# Fitting a nanobody to a small helical target

The surface covered by this nanobody was a largely hydrophobic patch of helices and loops, with lysine and arginine side chains alongside. It belonged to a Bacillales protein containing a light-independent protochlorophyllide reductase subunit B-like C-terminal domain. Nothing here was measured: every structure and every effect on binding was computed.

Target sequence: MKWQDESAQLLDELMKPLPVFVRPMAKKSIKSKVEQVAQQAGAEEVNKDHVVRGYIMAAPDKSRAVTALEANQIDLSPYADLLK

Starting nanobody: QVQLQESGGGLVQAGGSLRLSCAASGSIGSINFMGWYRQAPGKQREFVAISLDGETIYAGSVKGRFTISRDNAKNTVYLQMNSLEPEDTAVYYCNVILLPEQYWGQGTQVTVSA

In silico complex, binder last:
Amino acid sequence: MKWQDESAQLLDELMKPLPVFVRPMAKKSIKSKVEQVAQQAGAEEVNKDHVVRGYIMAAPDKSRAVTALEANQIDLSPYADLLK
Amino acid sequence: QVQLQESGGGLVQAGGSLRLSCAASGSIGSINFMGWYRQAPGKQREFVAISLDGETIYAGSVKGRFTISRDNAKNTVYLQMNSLEPEDTAVYYCNVILLPEQYWGQGTQVTVSA
């Protein structure tokens, strides 16, 4: 599935808190969830909205996910239901 | 909150085996790395093994001797340590990575006598 450049860049930024040697495994797992989100939305390409949704769904601690997303200048108001 | 309970450490003679366990409790997401690091006296903490979704990575020094496995239903990771040598003597730490944070156990001592 094709990714917009901005979406791929966002995913890479979200991996930076992780140890370098696990980032490829983490990216693989999150890419899978993000692509599921995009496919269920009927999209042809992965955009930043899909990345944000997949990341939140993967995160066990929503407050920490919020901090990471806000550090990347993401407006979280569209995702309130996912963050409760 | 994630809490980690380690067990299985102890004293063993060279050539022997031990099995470490670490149970994680609390909010565990679908993407969680579970693994082990160790710290020998006077050395920096070093990576031993980690697992995600059936994929595993081992430090070269333990490959072929140590096996990581996990029981996802119990959120428990195991480290089977075979062919132990005195150089494996260290405090072994359970490590859990839950995006975007990581968590550490208190450590369990493994001592391998000649």

Residues are numbered sequentially along each chain, without an antibody numbering scheme, and belong to the nanobody unless marked as the target's. CDR1, CDR2 and CDR3 are its binding loops. Each variant was built on and compared with the parent sequence, the best design up to that point.

1. With F33L+L52F+D53S, recognition of the target was predicted to deteriorate. In the parent, F33 of CDR1 lay against target V22, M25 and A26, while in CDR2, L52 touched target M25 and D53 hydrogen-bonded to target S29. The variant could not be placed reliably, so its contacts were unknown.

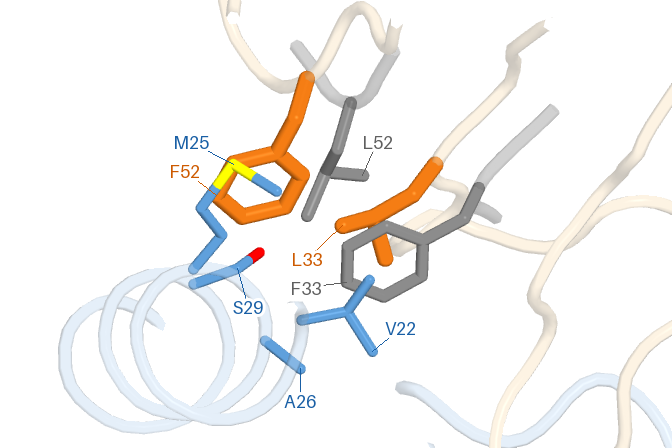
F33L and L52F near target V22, M25, A26 and S29, with old side chains gray, new ones orange and target residues blue. Dashes in these pictures mark polar contacts in a single prediction; the text counts only contacts that most of the models share.

2. What S27G+S30R+L52I did to predicted binding was reduce it. S27 had grazed target P60, S30 had hydrogen-bonded to target K33, and L52 had met target M25. No dependable pose emerged, though an arginine facing that lysine could plausibly have been repelled.

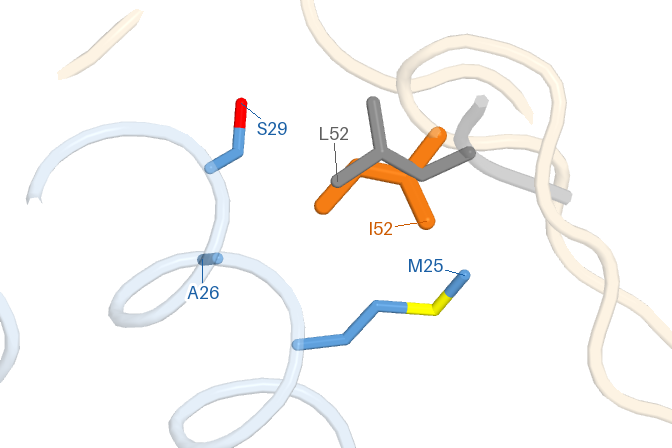
L52I beside target M25, A26 and S29.

3. Per the model, S30D+L52F+L99I probably enhanced recognition, and it became the parent sequence. D30 replaced the hydrogen bond to target K33 with a salt bridge, and F52 stayed on target M25. In CDR3, I99 kept target I30 and Y55 while trading target L18 for A58 and A59. Charge pairing and the different branching of isoleucine may both have helped, but neither was tested alone.

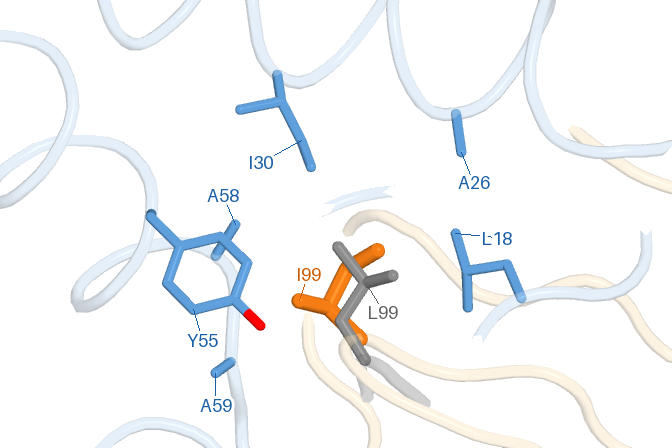
L99I among target L18, I30, Y55, A58 and A59.

4. I99F+P100V was compared with the new parent, and its predicted binding was judged worse. F99 left target I30 and reached target P60, which L98 no longer touched, while V100 moved from target R64 to L18. The ring may have been too bulky to sit where isoleucine had.

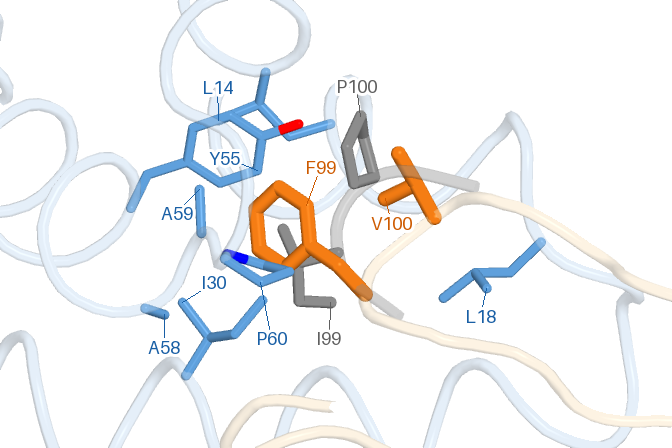
I99F and P100V with target L18, I30, Y55 and P60.

5. I99L+E101M was marked as probably a worse binder in the model. Leucine returned to target L18 at the expense of target A58 and A59. M101 still leaned on target R64 but could form no salt bridge. The result fitted a preference for isoleucine at 99, without isolating it.

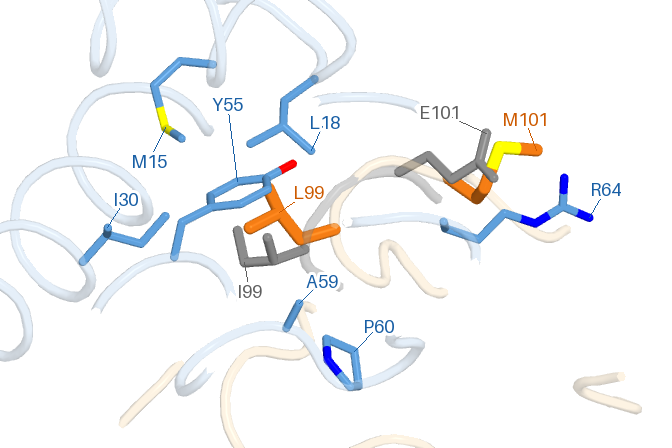
I99L and E101M with target L18, I30, Y55, A59 and R64.

6. For F33M+F52I, the computed verdict was neutral, and the parent was kept. M33 only brushed target V22, giving up the ring's packing, while I52 stayed on target M25. The nanobody shifted: D30 lost its salt bridge, but I99 reached target M25 and A26, and P100 reached target I30. These new contacts may have offset the losses.

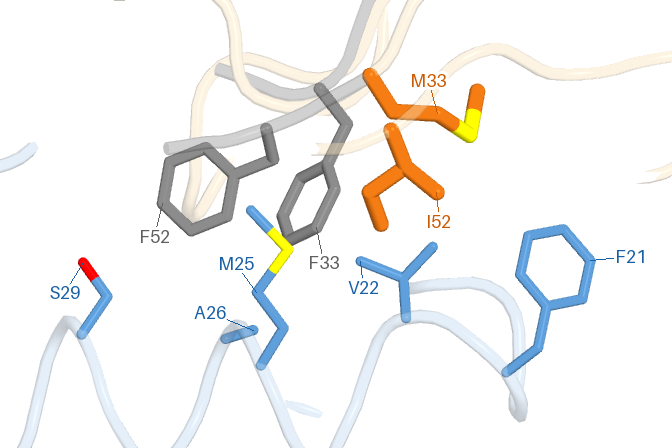
F33M and F52I near target F21, V22, M25 and A26.

7. With I97T+L98K+E101I, recognition was expected to deteriorate sharply. I97 had covered target P19 and V22, L98 had rested on target P60, and E101 had paired with target R64. The model found no convincing arrangement, perhaps because polar side chains at 97 and 98 suited those nonpolar partners poorly.

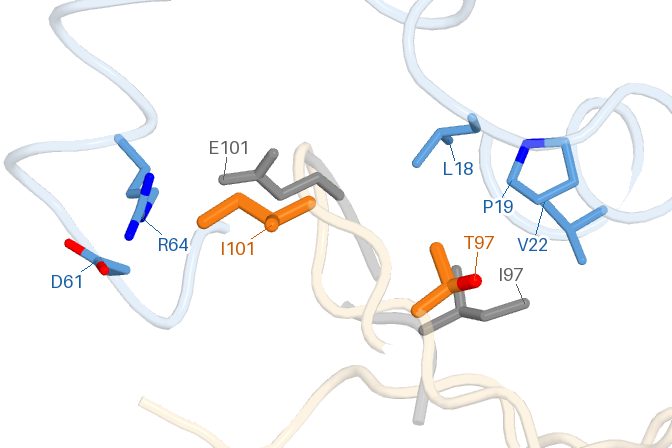
I97T and E101I near target P19, V22, D61 and R64.

8. The effect of F33M+I50Y on modelled binding was to reduce it greatly. The parent's F33 and I50 together covered target F21, V22, M25 and A26, whereas the variant had no trustworthy pose. M33 had been tolerated in variant 6, so suspicion fell on the bulky tyrosine or on the combination.

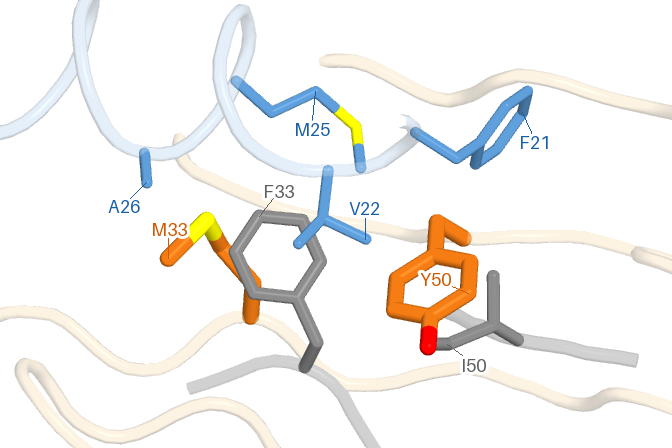
F33M and I50Y beside target F21, V22, M25 and A26.

9. According to the model, I28Y+I99T probably impaired recognition. I28 had skimmed target P60, and Y28 found no steady partner. The smaller, more polar T99 touched target A26 and I30, leaving target A58 and A59 to P100. D30 lost its salt bridge and I31 came off target S29 and I30, suggesting a disturbance that spanned both loops.

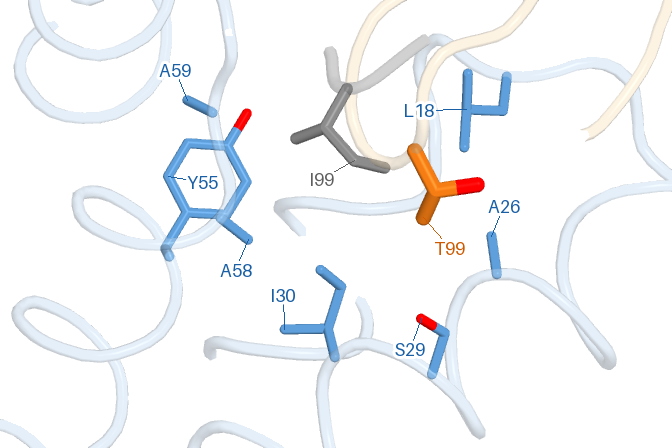
I99T among target A26, I30, Y55, A58 and A59.

10. Set against the parent, D30S+I31L was predicted to bind far worse. Serine removed the charge that paired with target K33, and leucine reshaped a side chain nestled among target A26, S29, I30 and K33. Without a reliable structure, either loss remained a plausible cause.

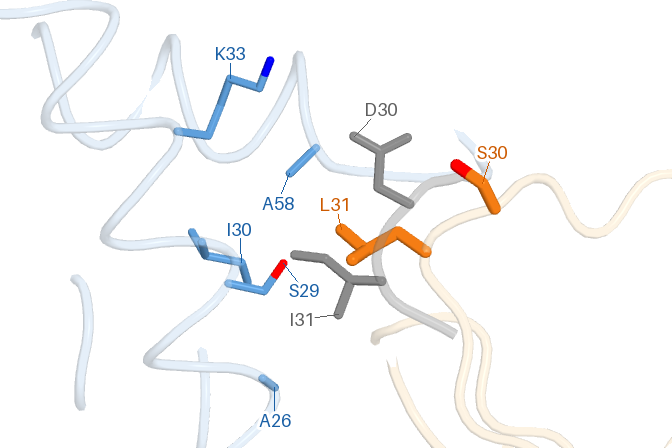
D30S and I31L with target A26, S29, I30 and K33.

11. I28F+Y103K came out of the calculation as probably a much worse binder, with no settled pose. I28 and Y103 had made only glancing contact with target P60 and D61, respectively, so the contacts did not explain the drop.

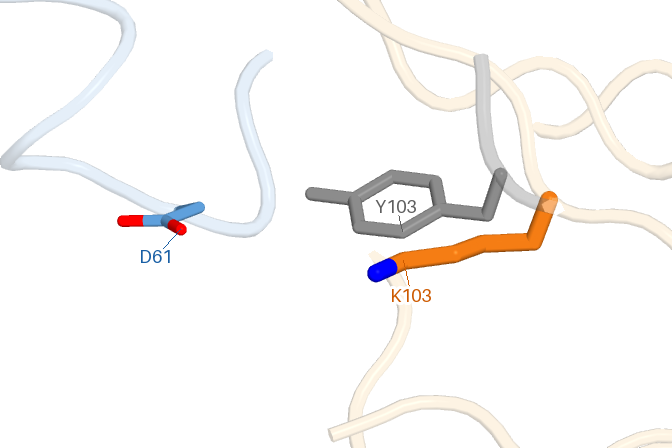
Y103K beside target D61.

12. For S27Y+F33W+I57S, the predicted verdict was strongly unfavorable. S27 and I57 had only brushed target P60 and M25, whereas F33 sat squarely on a target helix. Tryptophan may have been too large there, although the variant's placement was too uncertain to show it.

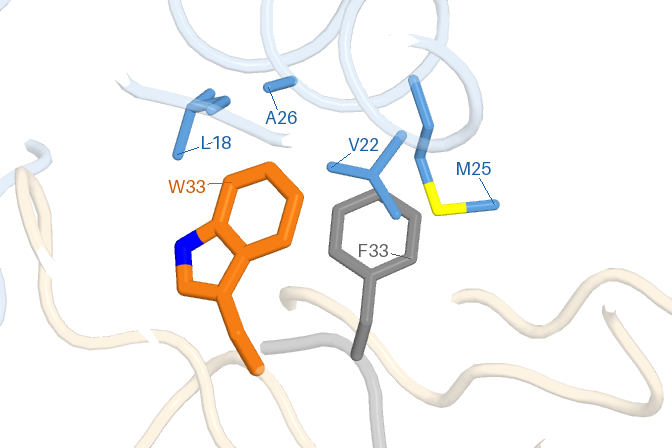
F33W near target L18, V22, M25 and A26.

13. Once F33L+Y103S was made, modelled recognition deteriorated severely, and no credible complex formed. The changes removed one ring from target V22, M25 and A26 and another from the edge of target D61. Leucine may have covered the helix less well than phenylalanine.

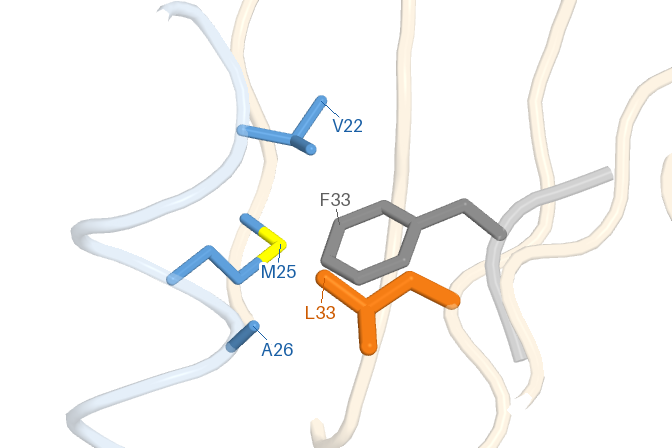
F33L facing target V22, M25 and A26.

14. What I31P+E101R+Y103F did to predicted binding was cut it steeply, leaving the pose unresolved. Proline could have distorted CDR1 where I31 met the target, and arginine put a positive charge where E101 had paired with target R64. Y103 had scarcely reached target D61.

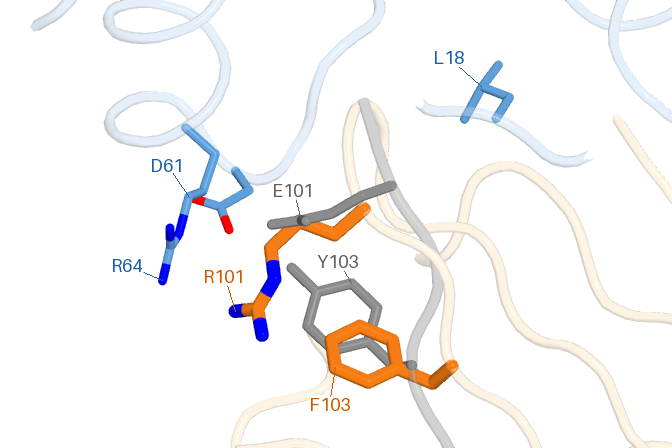
E101R and Y103F near target L18, D61 and R64.

15. Per the model, I31F+E101R probably weakened recognition. F31 kept target S29, I30 and K33 and swapped target A26 for A58, while I99 lost target A58 and A59 and D30 lost its salt bridge. R101 sat close to the like charge of target R64. Crowding and repulsion may have outweighed a salt bridge gained between E55 and target K28.

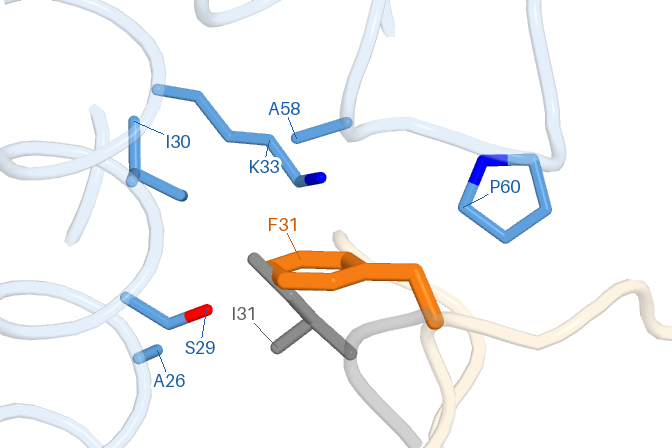
I31F among target A26, S29, I30, K33 and A58.

16. F33L+Q102V was weighed against the parent, and its computed binding was judged far worse. Q102 had rested on target P19, near the helix under F33, and no new contacts could be assigned confidently. Leucine at 33 was again a suspect, though it never appeared alone.

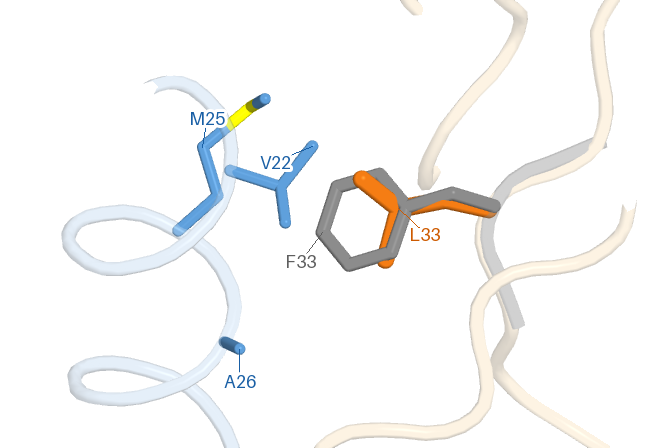
F33L with target V22, M25 and A26, the variant laid onto the earlier design's pose.

17. F33Y+P100A was labelled by the model as probably a far poorer binder. P100 had touched target R64, and tyrosine added a hydroxyl to the ring facing target V22, M25 and A26. Burying that polar group could have been costly, but there was no reliable pose to check.

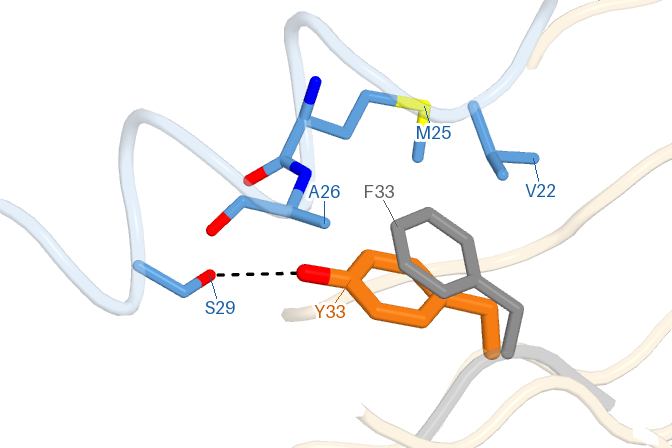
F33Y beside target V22, M25, A26 and S29.

18. For P100A+E101S, the predicted verdict was favorable, and both changes were carried forward. A100 kept target R64 and added target A65. S101 still lay against target R64 without the salt bridge, and Q102 left target P19. Small side chains may have let CDR3 settle more comfortably. The result also pointed to F33Y as the likelier problem in variant 17.

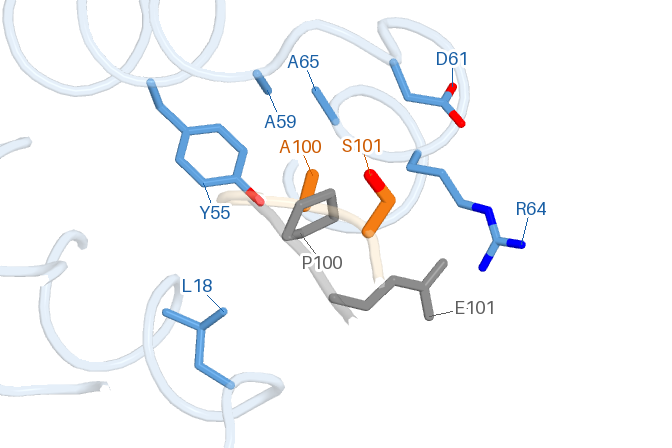
P100A and E101S near target D61, R64 and A65.

19. With S27D+I57Y, recognition was predicted to improve, and this variant became the parent sequence. D27 rested against target P60, which serine had only grazed. Y57 kept isoleucine's contact with target M25, while F52 lost one with target S29. Aromatic rings often pack well against methionine, but either change could have supplied the gain.

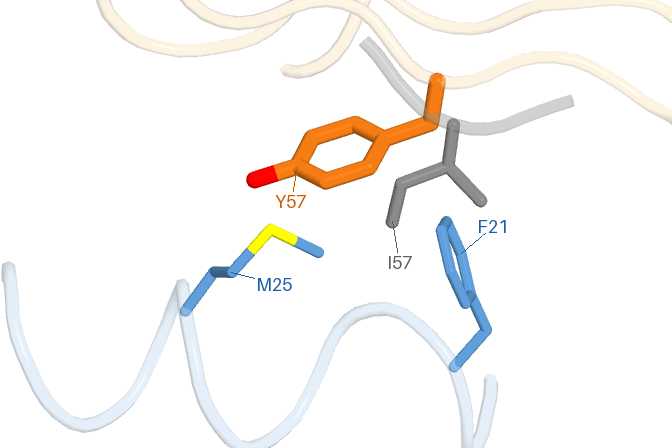
I57Y beside target F21 and M25.

The best design was variant 19, which carried S27D+S30D+L52F+I57Y+L99I+P100A+E101S. It was predicted to bind far better than the start, with a confidently modelled interface.

Final nanobody: QVQLQESGGGLVQAGGSLRLSCAASGDIGDINFMGWYRQAPGKQREFVAISFDGETYYAGSVKGRFTISRDNAKNTVYLQMNSLEPEDTAVYYCNVILIASQYWGQGTQVTVSA

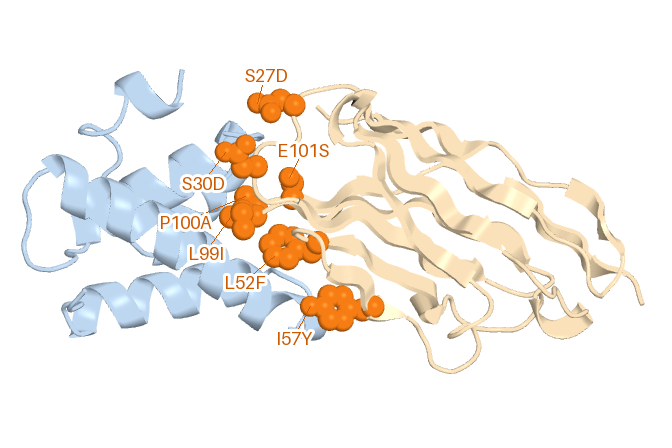
The whole final complex, with the target pale blue, the nanobody pale orange and side chains that differ from the start as orange spheres.

The predictions favored a hydrophobic core built from closely fitting side chains. F33 covered target V22, M25 and A26, with aromatic F52 and Y57 also on target M25. I31 lay on target S29, I30 and K33, and I99 fitted among target I30, Y55, A58 and A59. Nonpolar I50, I97 and L98 extended the cover to target F21, P19 and P60, respectively.

Around that core, they favored aspartate at 30 opposite target K33, aspartate at 27 by target P60, and small residues at 100 and 101 against target R64, where a salt bridge was dispensable. Y103 finished with a hydrogen bond to target D61.

They disfavored variants with arginine facing target K33 or R64, polar residues at 97 and 98, tyrosine at 50, or any tested replacement for isoleucine at 31 or 99. At 33, leucine, tyrosine and tryptophan appeared only in poorer variants, and methionine at best broke even in a shifted pose. Because changes always came in groups, each of these preferences remained an inference.